# Design review: a nanobody against ribosomal protein bS6

The target was small ribosomal subunit protein bS6 from Ignavibacteria.

Target sequence: MSNNIYESAVLINAVLDDEQIQSQVSKIKDAITSNNGVIKEIEDWGRKRLAYPINKSKIGYYVFYRYEAQNTTIAKLERMFNLDEQILRYLTLKLDNNALEYLEQKKSEAAKKVEEEEKSNSPTEKQADSSDDKEQKDV

Starting nanobody, numbered sequentially rather than by an antibody scheme: EVQLVESGGGLVQPGGSLTLSCAASGFTISNYHMAWYRQAPGKKRELVAFIFYDGAPGYMDSVKGRFTISRDNAKNSVYLQMNSLRAEDTAVYYCAAVEDGNTDGSWGQGTLVTVSS

The two are predicted to dock like this:
Amino acid sequence: MSNNIYESAVLINAVLDDEQIQSQVSKIKDAITSNNGVIKEIEDWGRKRLAYPINKSKIGYYVFYRYEAQNTTIAKLERMFNLDEQILRYLTLKLDNNALEYLEQKKSEAAKKVEEEEKSNSPTEKQADSSDDKEQKDV
Amino acid sequence: EVQLVESGGGLVQPGGSLTLSCAASGFTISNYHMAWYRQAPGKKRELVAFIFYDGAPGYMDSVKGRFTISRDNAKNSVYLQMNSLRAEDTAVYYCAAVEDGNTDGSWGQGTLVTVSS
Repeated sequence: MSNNIYESAVLINAVLDDEQIQSQVSKIKDAITSNNGVIKEIEDWGRKRLAYPINKSKIGYYVFYRYEAQNTTIAKLERMFNLDEQILRYLTLKLDNNALEYLEQKKSEAAKKVEEEEKSNSPTEKQADSSDDKEQKDV
Repeated sequence: EVQLVESGGGLVQPGGSLTLSCAASGFTISNYHMAWYRQAPGKKRELVAFIFYDGAPGYMDSVKGRFTISRDNAKNSVYLQMNSLRAEDTAVYYCAAVEDGNTDGSWGQGTLVTVSS
């Protein structure tokens, strides 16, 4: 019925060369979209040395996917992950649709309980407390 | 049953440090991947750091070098050491756990971190 939001962190065997790694990244993307998933983000975190070898590999390539999908799509993706010897590790987490509303309620309650900031003279502190630094750090 | 309880959040000045803790009960974390997420008001929930069941960590670029995730299987706990905090780090931080090979994870209720003078 309604789609769920998932995030997958996938660790690809980095003994593969760059073209082979990008082929794996695209294969996962295509598996998501071919099964009625909708990609929201792909973050390529690159090659990282592993703290411990995994299947004798000391280097992994990290890719992060955020996507909308149904549970049936996830089952197919996990089957593909398990069958692919070049995928060393993965984790997939289902995100809660109501997290934003819950967070705003808790933040509002905390602000009321703690008396308001005495520094009300700062125009950069409207209701988006972190917004002023965000604009400088967004690159 | 299965529970994750975050602690260590609070109000801190820019440049300060906090250590978040996530204590698991109802299961042992030894076969679980663990993660810290955060969500600021009006923003999407974002992964901050994760650590596979065997101890291999990963970090979002914006926190790399400032945050350190660790796990202590003997104490059934996961930690996020946060240093050099900035205003953009203000968020509710969530601990998550997912058993290796599963996708239905457990989430804590979150702990609020506010970085403000």

Nothing here was measured; every structure and outcome was a computed prediction.

## Round 1: T to S at position 103

With T to S at position 103 in CDR3, the binder was predicted to outperform the starting design. T103 had rested against target I74, E78 and T92, whereas serine kept only T92. Elsewhere, the backbone of binder P57 gained a hydrogen bond to target Y62, so losing a methyl group may have let the binder settle more favorably. This variant became the reference.

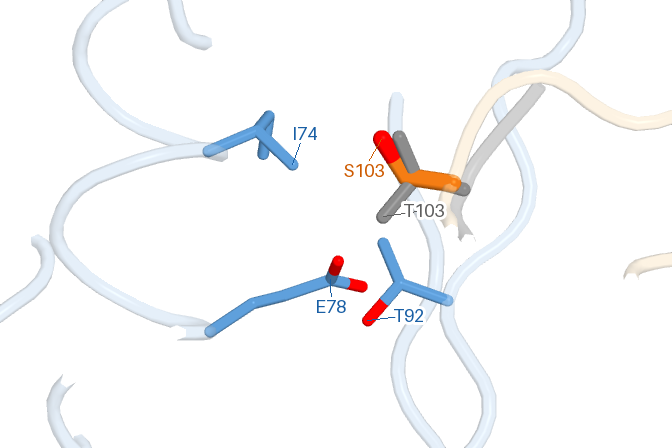
T to S at position 103, with the old side chain gray, the new one orange, and target I74, E78 and T92 blue. These views use one predicted model apiece and draw its polar contacts as dashes; a bond that most other predictions lack is treated as absent in the text.

## Round 2: N to R at position 102, G to Q at position 105

According to the prediction, this CDR3 variant bound better than the reference. Position 102 stayed peripheral, with arginine grazing target E78 and Y90. G105 had only brushed target L93, but glutamine lay against L93 and K94 and hydrogen-bonded to the K94 backbone. That plausibly outweighed the lost packing between binder S103 and target T92, although neither substitution was tested alone. Both were carried forward.

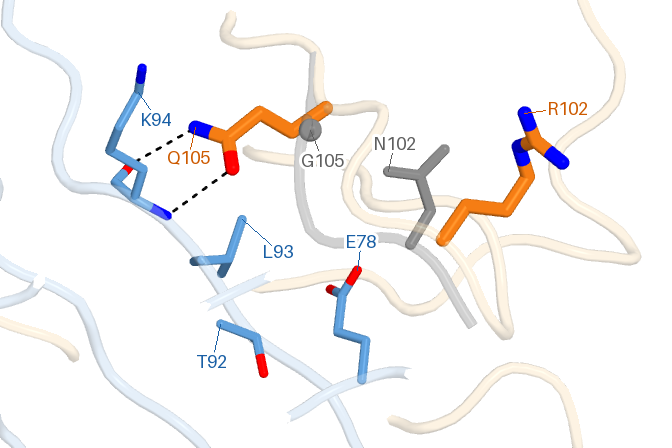
N to R at position 102 and G to Q at position 105, with target E78, T92, L93 and K94.

## Round 3: Y to D at position 53, V to A at position 98

In this variant, predicted recognition of the target was far poorer, and the reference stood. Y53 in CDR2 had leaned on target R89, and V98 in CDR3 on target L91 and L93. The variant could not be placed reliably. Both substitutions removed nonpolar surface, a possible cause.

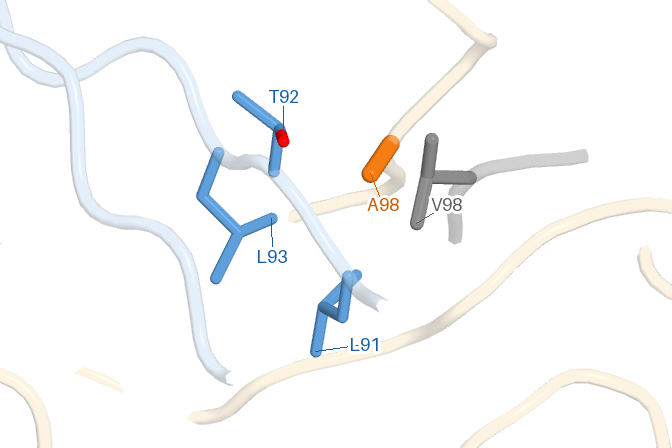
V to A at position 98, with target L91, T92 and L93.

## Round 4: V to R at position 98, S to H at position 103

This variant's predicted grip was looser than the reference's, and it was dropped. R98 exchanged valine's packing against target L91 and L93 for a salt bridge to E78 and a hydrogen bond to the T92 backbone. S103 had grazed target E78, while histidine found no lasting partner. The new polar bonds apparently did not repay what was lost.

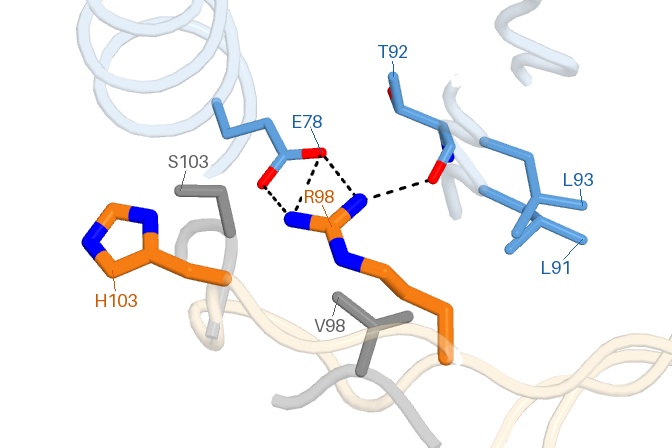
V to R at position 98 and S to H at position 103, with target E78, L91, T92 and L93.

## Round 5: F to E at position 52, V to T at position 98

With these substitutions, the binder was predicted to underperform the reference by a wide margin, and neither was kept. F52 in CDR2 had nestled among target L11, R89, Y90 and L91, while V98 covered target L91 and L93. No dependable pose emerged. A carboxylate and a hydroxyl probably suited this largely nonpolar surface poorly.

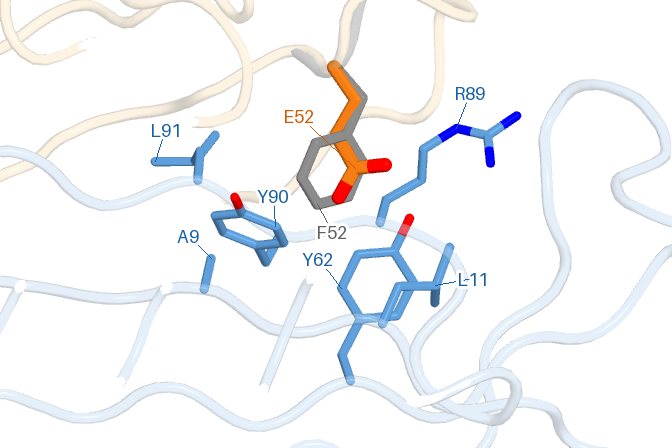
F to E at position 52, overlaid on the reference pose, with target L11, R89, Y90 and L91.

## Round 6: G to M at position 55, V to H at position 98

According to the prediction, this variant bound far worse, leaving the reference unchanged. The backbone of G55 in CDR2 had hydrogen-bonded to target Y52, and V98 had covered target L91 and L93. Methionine might have strained the loop, or histidine fitted the leucines badly, but no trustworthy pose was available to decide.

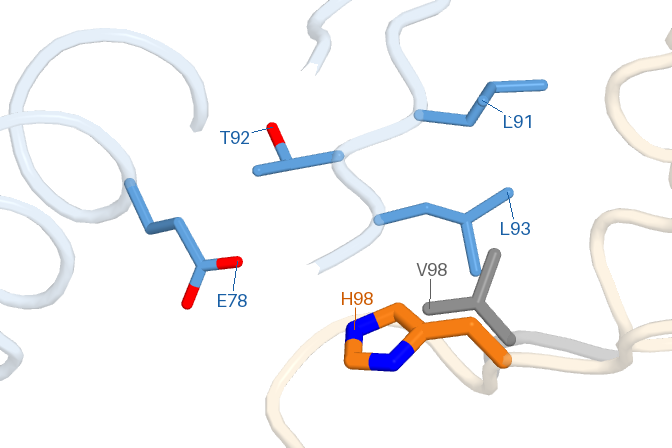
V to H at position 98, overlaid on the reference pose, with target E78, L91, T92 and L93.

## Round 7: S to N at position 103

In this variant, predicted recognition was intact but no better, so the reference kept serine. S103 had skimmed target E78, and asparagine skimmed both I74 and E78. Neither small polar side chain engaged that helix closely.

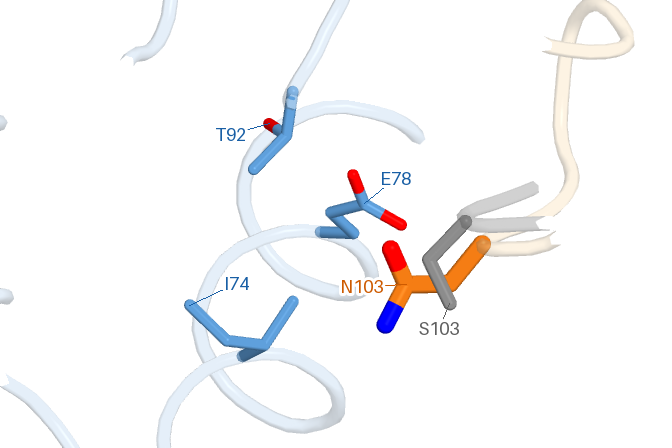
S to N at position 103, with the old binder overlaid on the new pose beside target I74, E78 and T92.

## Round 8: Y to D at position 53, D to Y at position 54

This CDR2 variant's modelled grip was far looser than before, and the swap was dropped. Y53 had lain against target R89, while D54 had formed a salt bridge with R89 and both packed and hydrogen-bonded with target Y52. Afterwards, D53 supplied the salt bridge and Y54 rested on target I54 and R89. Neither replaced the bonds to Y52, suggesting that the acid's position mattered as well as its charge.

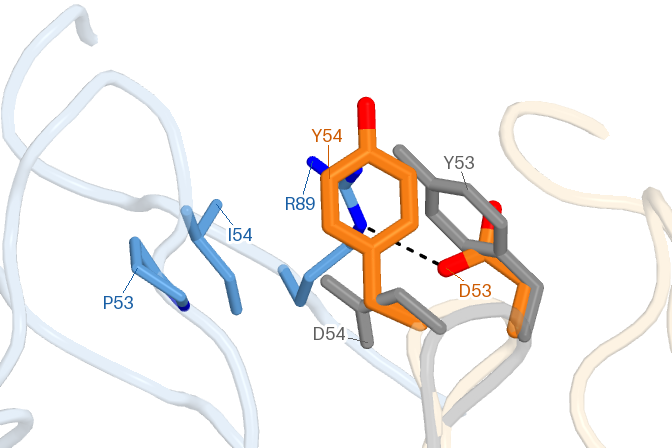
Y to D at position 53 and D to Y at position 54, with the old binder overlaid on the new pose beside target P53, I54 and R89.

## Round 9: F to W at position 52, R to H at position 102

With this pair, the binder was predicted to underperform the reference, which was retained. Compared with phenylalanine, W52 lost target L11 but reached A9 and Y62, hydrogen-bonding to the latter. H102 remained as peripheral as arginine, and binder R45 gained contact with target L100. However, binder H33 lost its hydrogen bond to the target Y90 backbone, and binder D54 lost packing and a backbone hydrogen bond with target Y52. Those losses may have outweighed the gains.

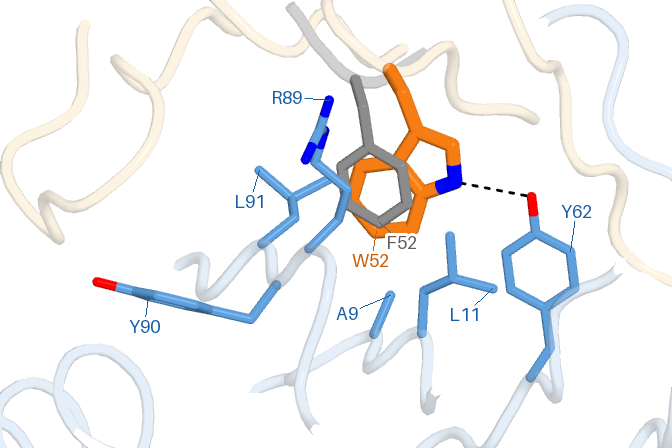
F to W at position 52, with target A9, L11, Y62, R89, Y90 and L91.

## Round 10: F to G at position 52, D to M at position 54

According to the prediction, this variant bound far worse than the reference, and it was discarded. Its placement was uncertain. Glycine removed the ring that had met target L11, R89, Y90 and L91, and methionine removed the charge paired with R89, so CDR2 probably lost two supports at once.

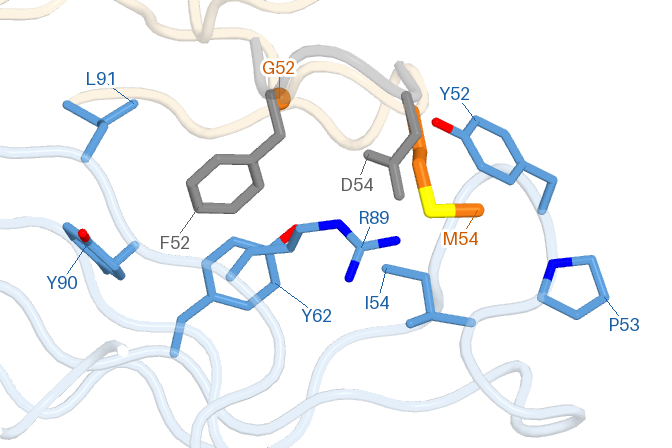
F to G at position 52 and D to M at position 54, overlaid on the reference pose, with target Y52, R89, Y90 and L91.

## Round 11: A to I at position 56, S to N at position 103

In this variant, predicted recognition was better, and both substitutions entered the reference. A56 in CDR2 had scarcely reached target Y52, I54 and Y62. In a shifted pose, isoleucine packed against target loop residues L50, Y52 and I54. N103 again only skimmed target I74 and E78. Because it had been neutral alone in round 7, the larger hydrophobic side chain at 56 was the likely source of the gain.

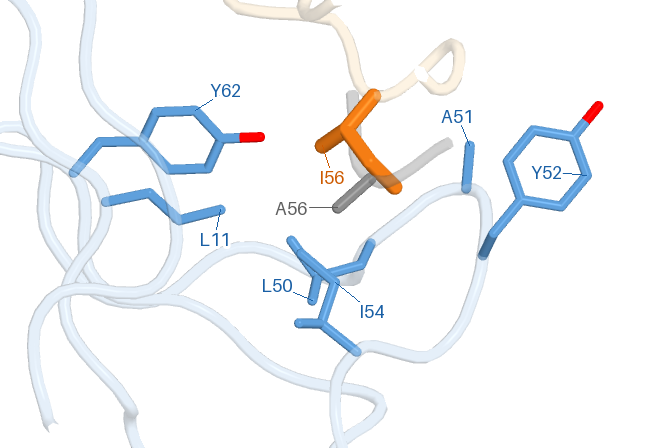
A to I at position 56, with target L50, Y52, I54 and Y62.

## Round 12: F to W at position 52

This variant's predicted grip was about as tight as before, and the reference kept phenylalanine. The pose shifted, with tryptophan retaining target L11, R89, Y90 and L91, adding A9, V10 and Y62, and hydrogen-bonding to the Y90 backbone. The extra contacts brought no evident benefit. The loss in round 9 could therefore have reflected H102 or the different background.

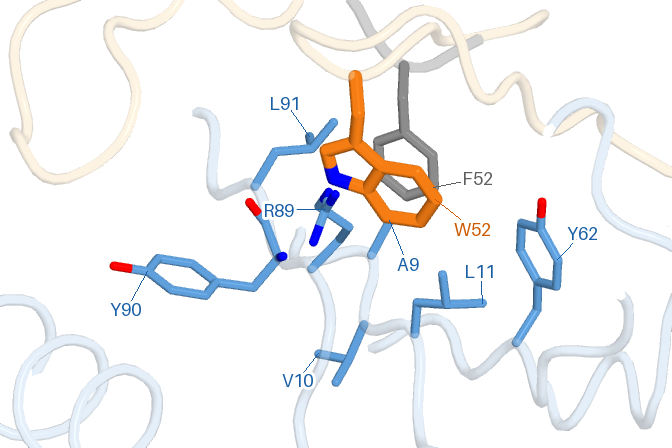
F to W at position 52, with target A9, V10, L11, Y62 and Y90.

## Round 13: F to L at position 52, I to V at position 56

With these substitutions, the binder was predicted to fall far short of the reference, and neither was kept. F52 had covered target L11, R89, Y90 and L91, and I56 had covered target L50, Y52 and I54. The smaller replacements gave no reliable pose. Hydrophobicity alone seemed insufficient, with size or ring shape probably also counting.

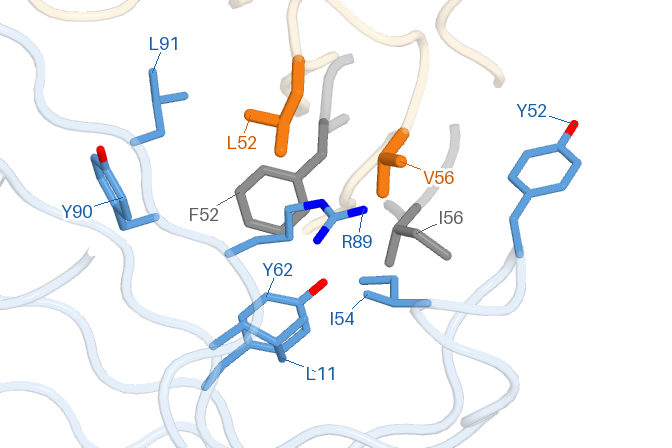
F to L at position 52 and I to V at position 56, with target L11, Y52, I54, R89 and L91.

## Round 14: H to P at position 33

According to the prediction, this CDR1 variant bound far worse, so histidine stayed. Proline still touched target L91 but could not reproduce histidine's hydrogen bond to the Y90 backbone. The pose shifted, and binder A96 lost contact with target L93. Both the missing bond and proline's constrained backbone may have contributed.

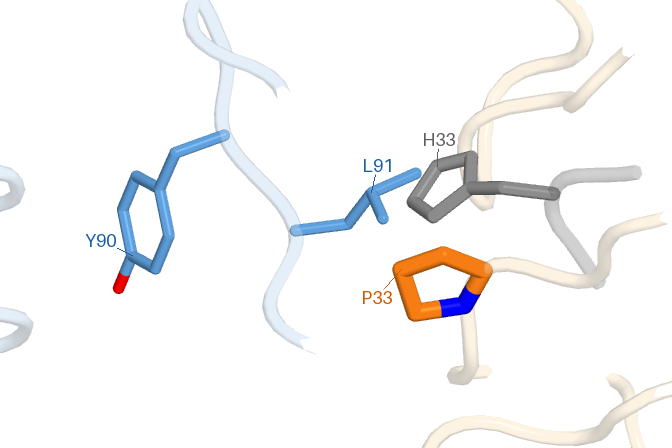
H to P at position 33, with target Y90 and L91.

## Round 15: D to Y at position 54

In this variant, predicted recognition was far poorer, and aspartate was retained. D54 had formed a salt bridge with target R89, whereas the tyrosine variant could not be positioned with confidence. This isolated one substitution from round 8 and suggested a need for negative charge, compact size or both.

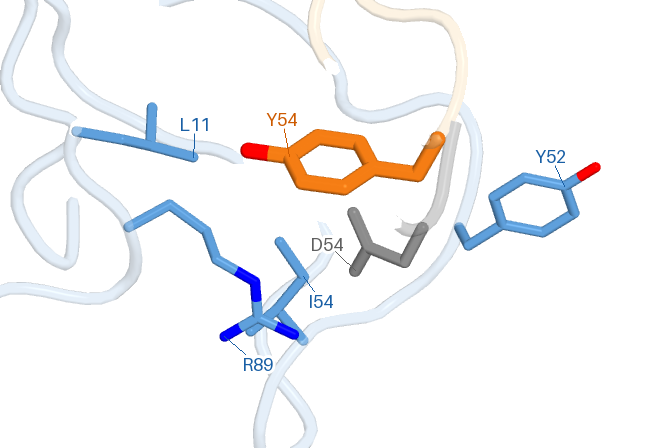
D to Y at position 54, with target L11, Y52, I54 and R89.

## Round 16: F to Y at position 52, G to W at position 55

This variant's computed grip was looser than before, and the reference stood. The new tyrosine kept phenylalanine's packing and added a hydrogen bond to the target A9 backbone. G55 had brushed target A51 and Y52, but tryptophan made no persistent contact. As the pose shifted, binder Y53 lost its hydrogen bond and packing with target R89, and I56 lost target L50. Either substitution could have unsettled CDR2.

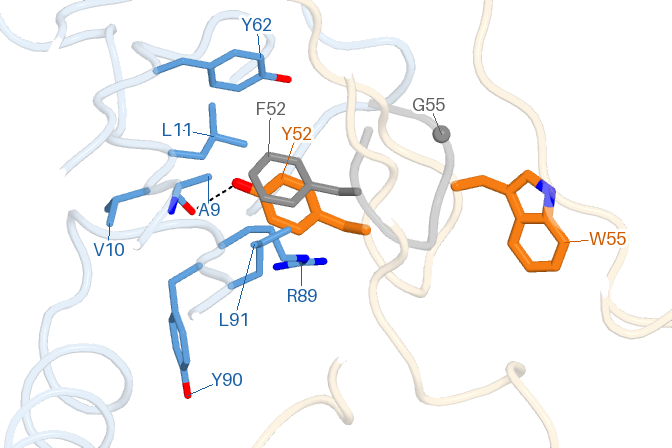
F to Y at position 52 and G to W at position 55, with target A9, L11, R89, Y90 and L91.

## The best design and what the predictions favored

The round 11 variant ranked highest and was predicted to bind far better than the start, with moderate confidence in its modelled interface. It differed from the start by carrying I56, R102, N103 and Q105.

Final sequence: EVQLVESGGGLVQPGGSLTLSCAASGFTISNYHMAWYRQAPGKKRELVAFIFYDGIPGYMDSVKGRFTISRDNAKNSVYLQMNSLRAEDTAVYYCAAVEDGRNDQSWGQGTLVTVSS

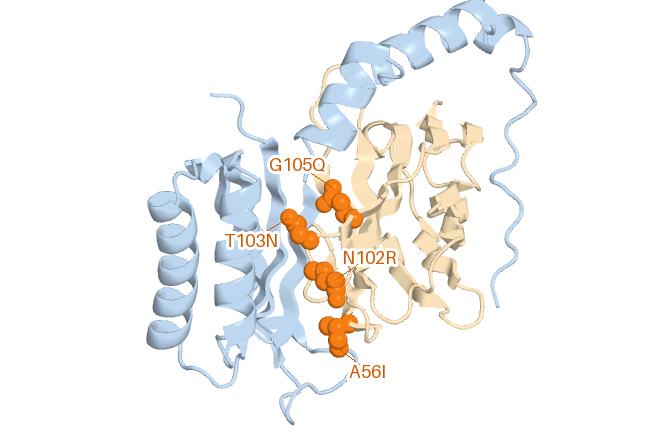
The final complex, with the target pale blue, the binder pale orange, and side chains that differ from the start as orange spheres.

The predictions favored nonpolar coverage of the target's strands, secured by well-placed polar bonds. On the binder, that meant an aromatic ring at 52 against target L11 and L91, valine at 98 against target L93, histidine at 33 bonding to the target Y90 backbone, and aspartate at 54 joining Y53 at target R89. Isoleucine at 56 extended coverage to the target loop around Y52. Glutamine at 105 reached the target K94 backbone, though it was introduced only alongside R102.

Binder Y37, L47, F50 and W107 also carried the interface, between them contacting target E7, W45, F64, L91 and L95, but were never varied. Position 103 accepted a small polar residue, either serine or asparagine.

The predictions argued against proline at 33 and tyrosine at 54, each tested alone. On the weaker evidence of paired substitutions, they also favored avoiding nonaromatic residues at 52, aspartate at 53, bulk at 55, and smaller or more polar replacements for V98.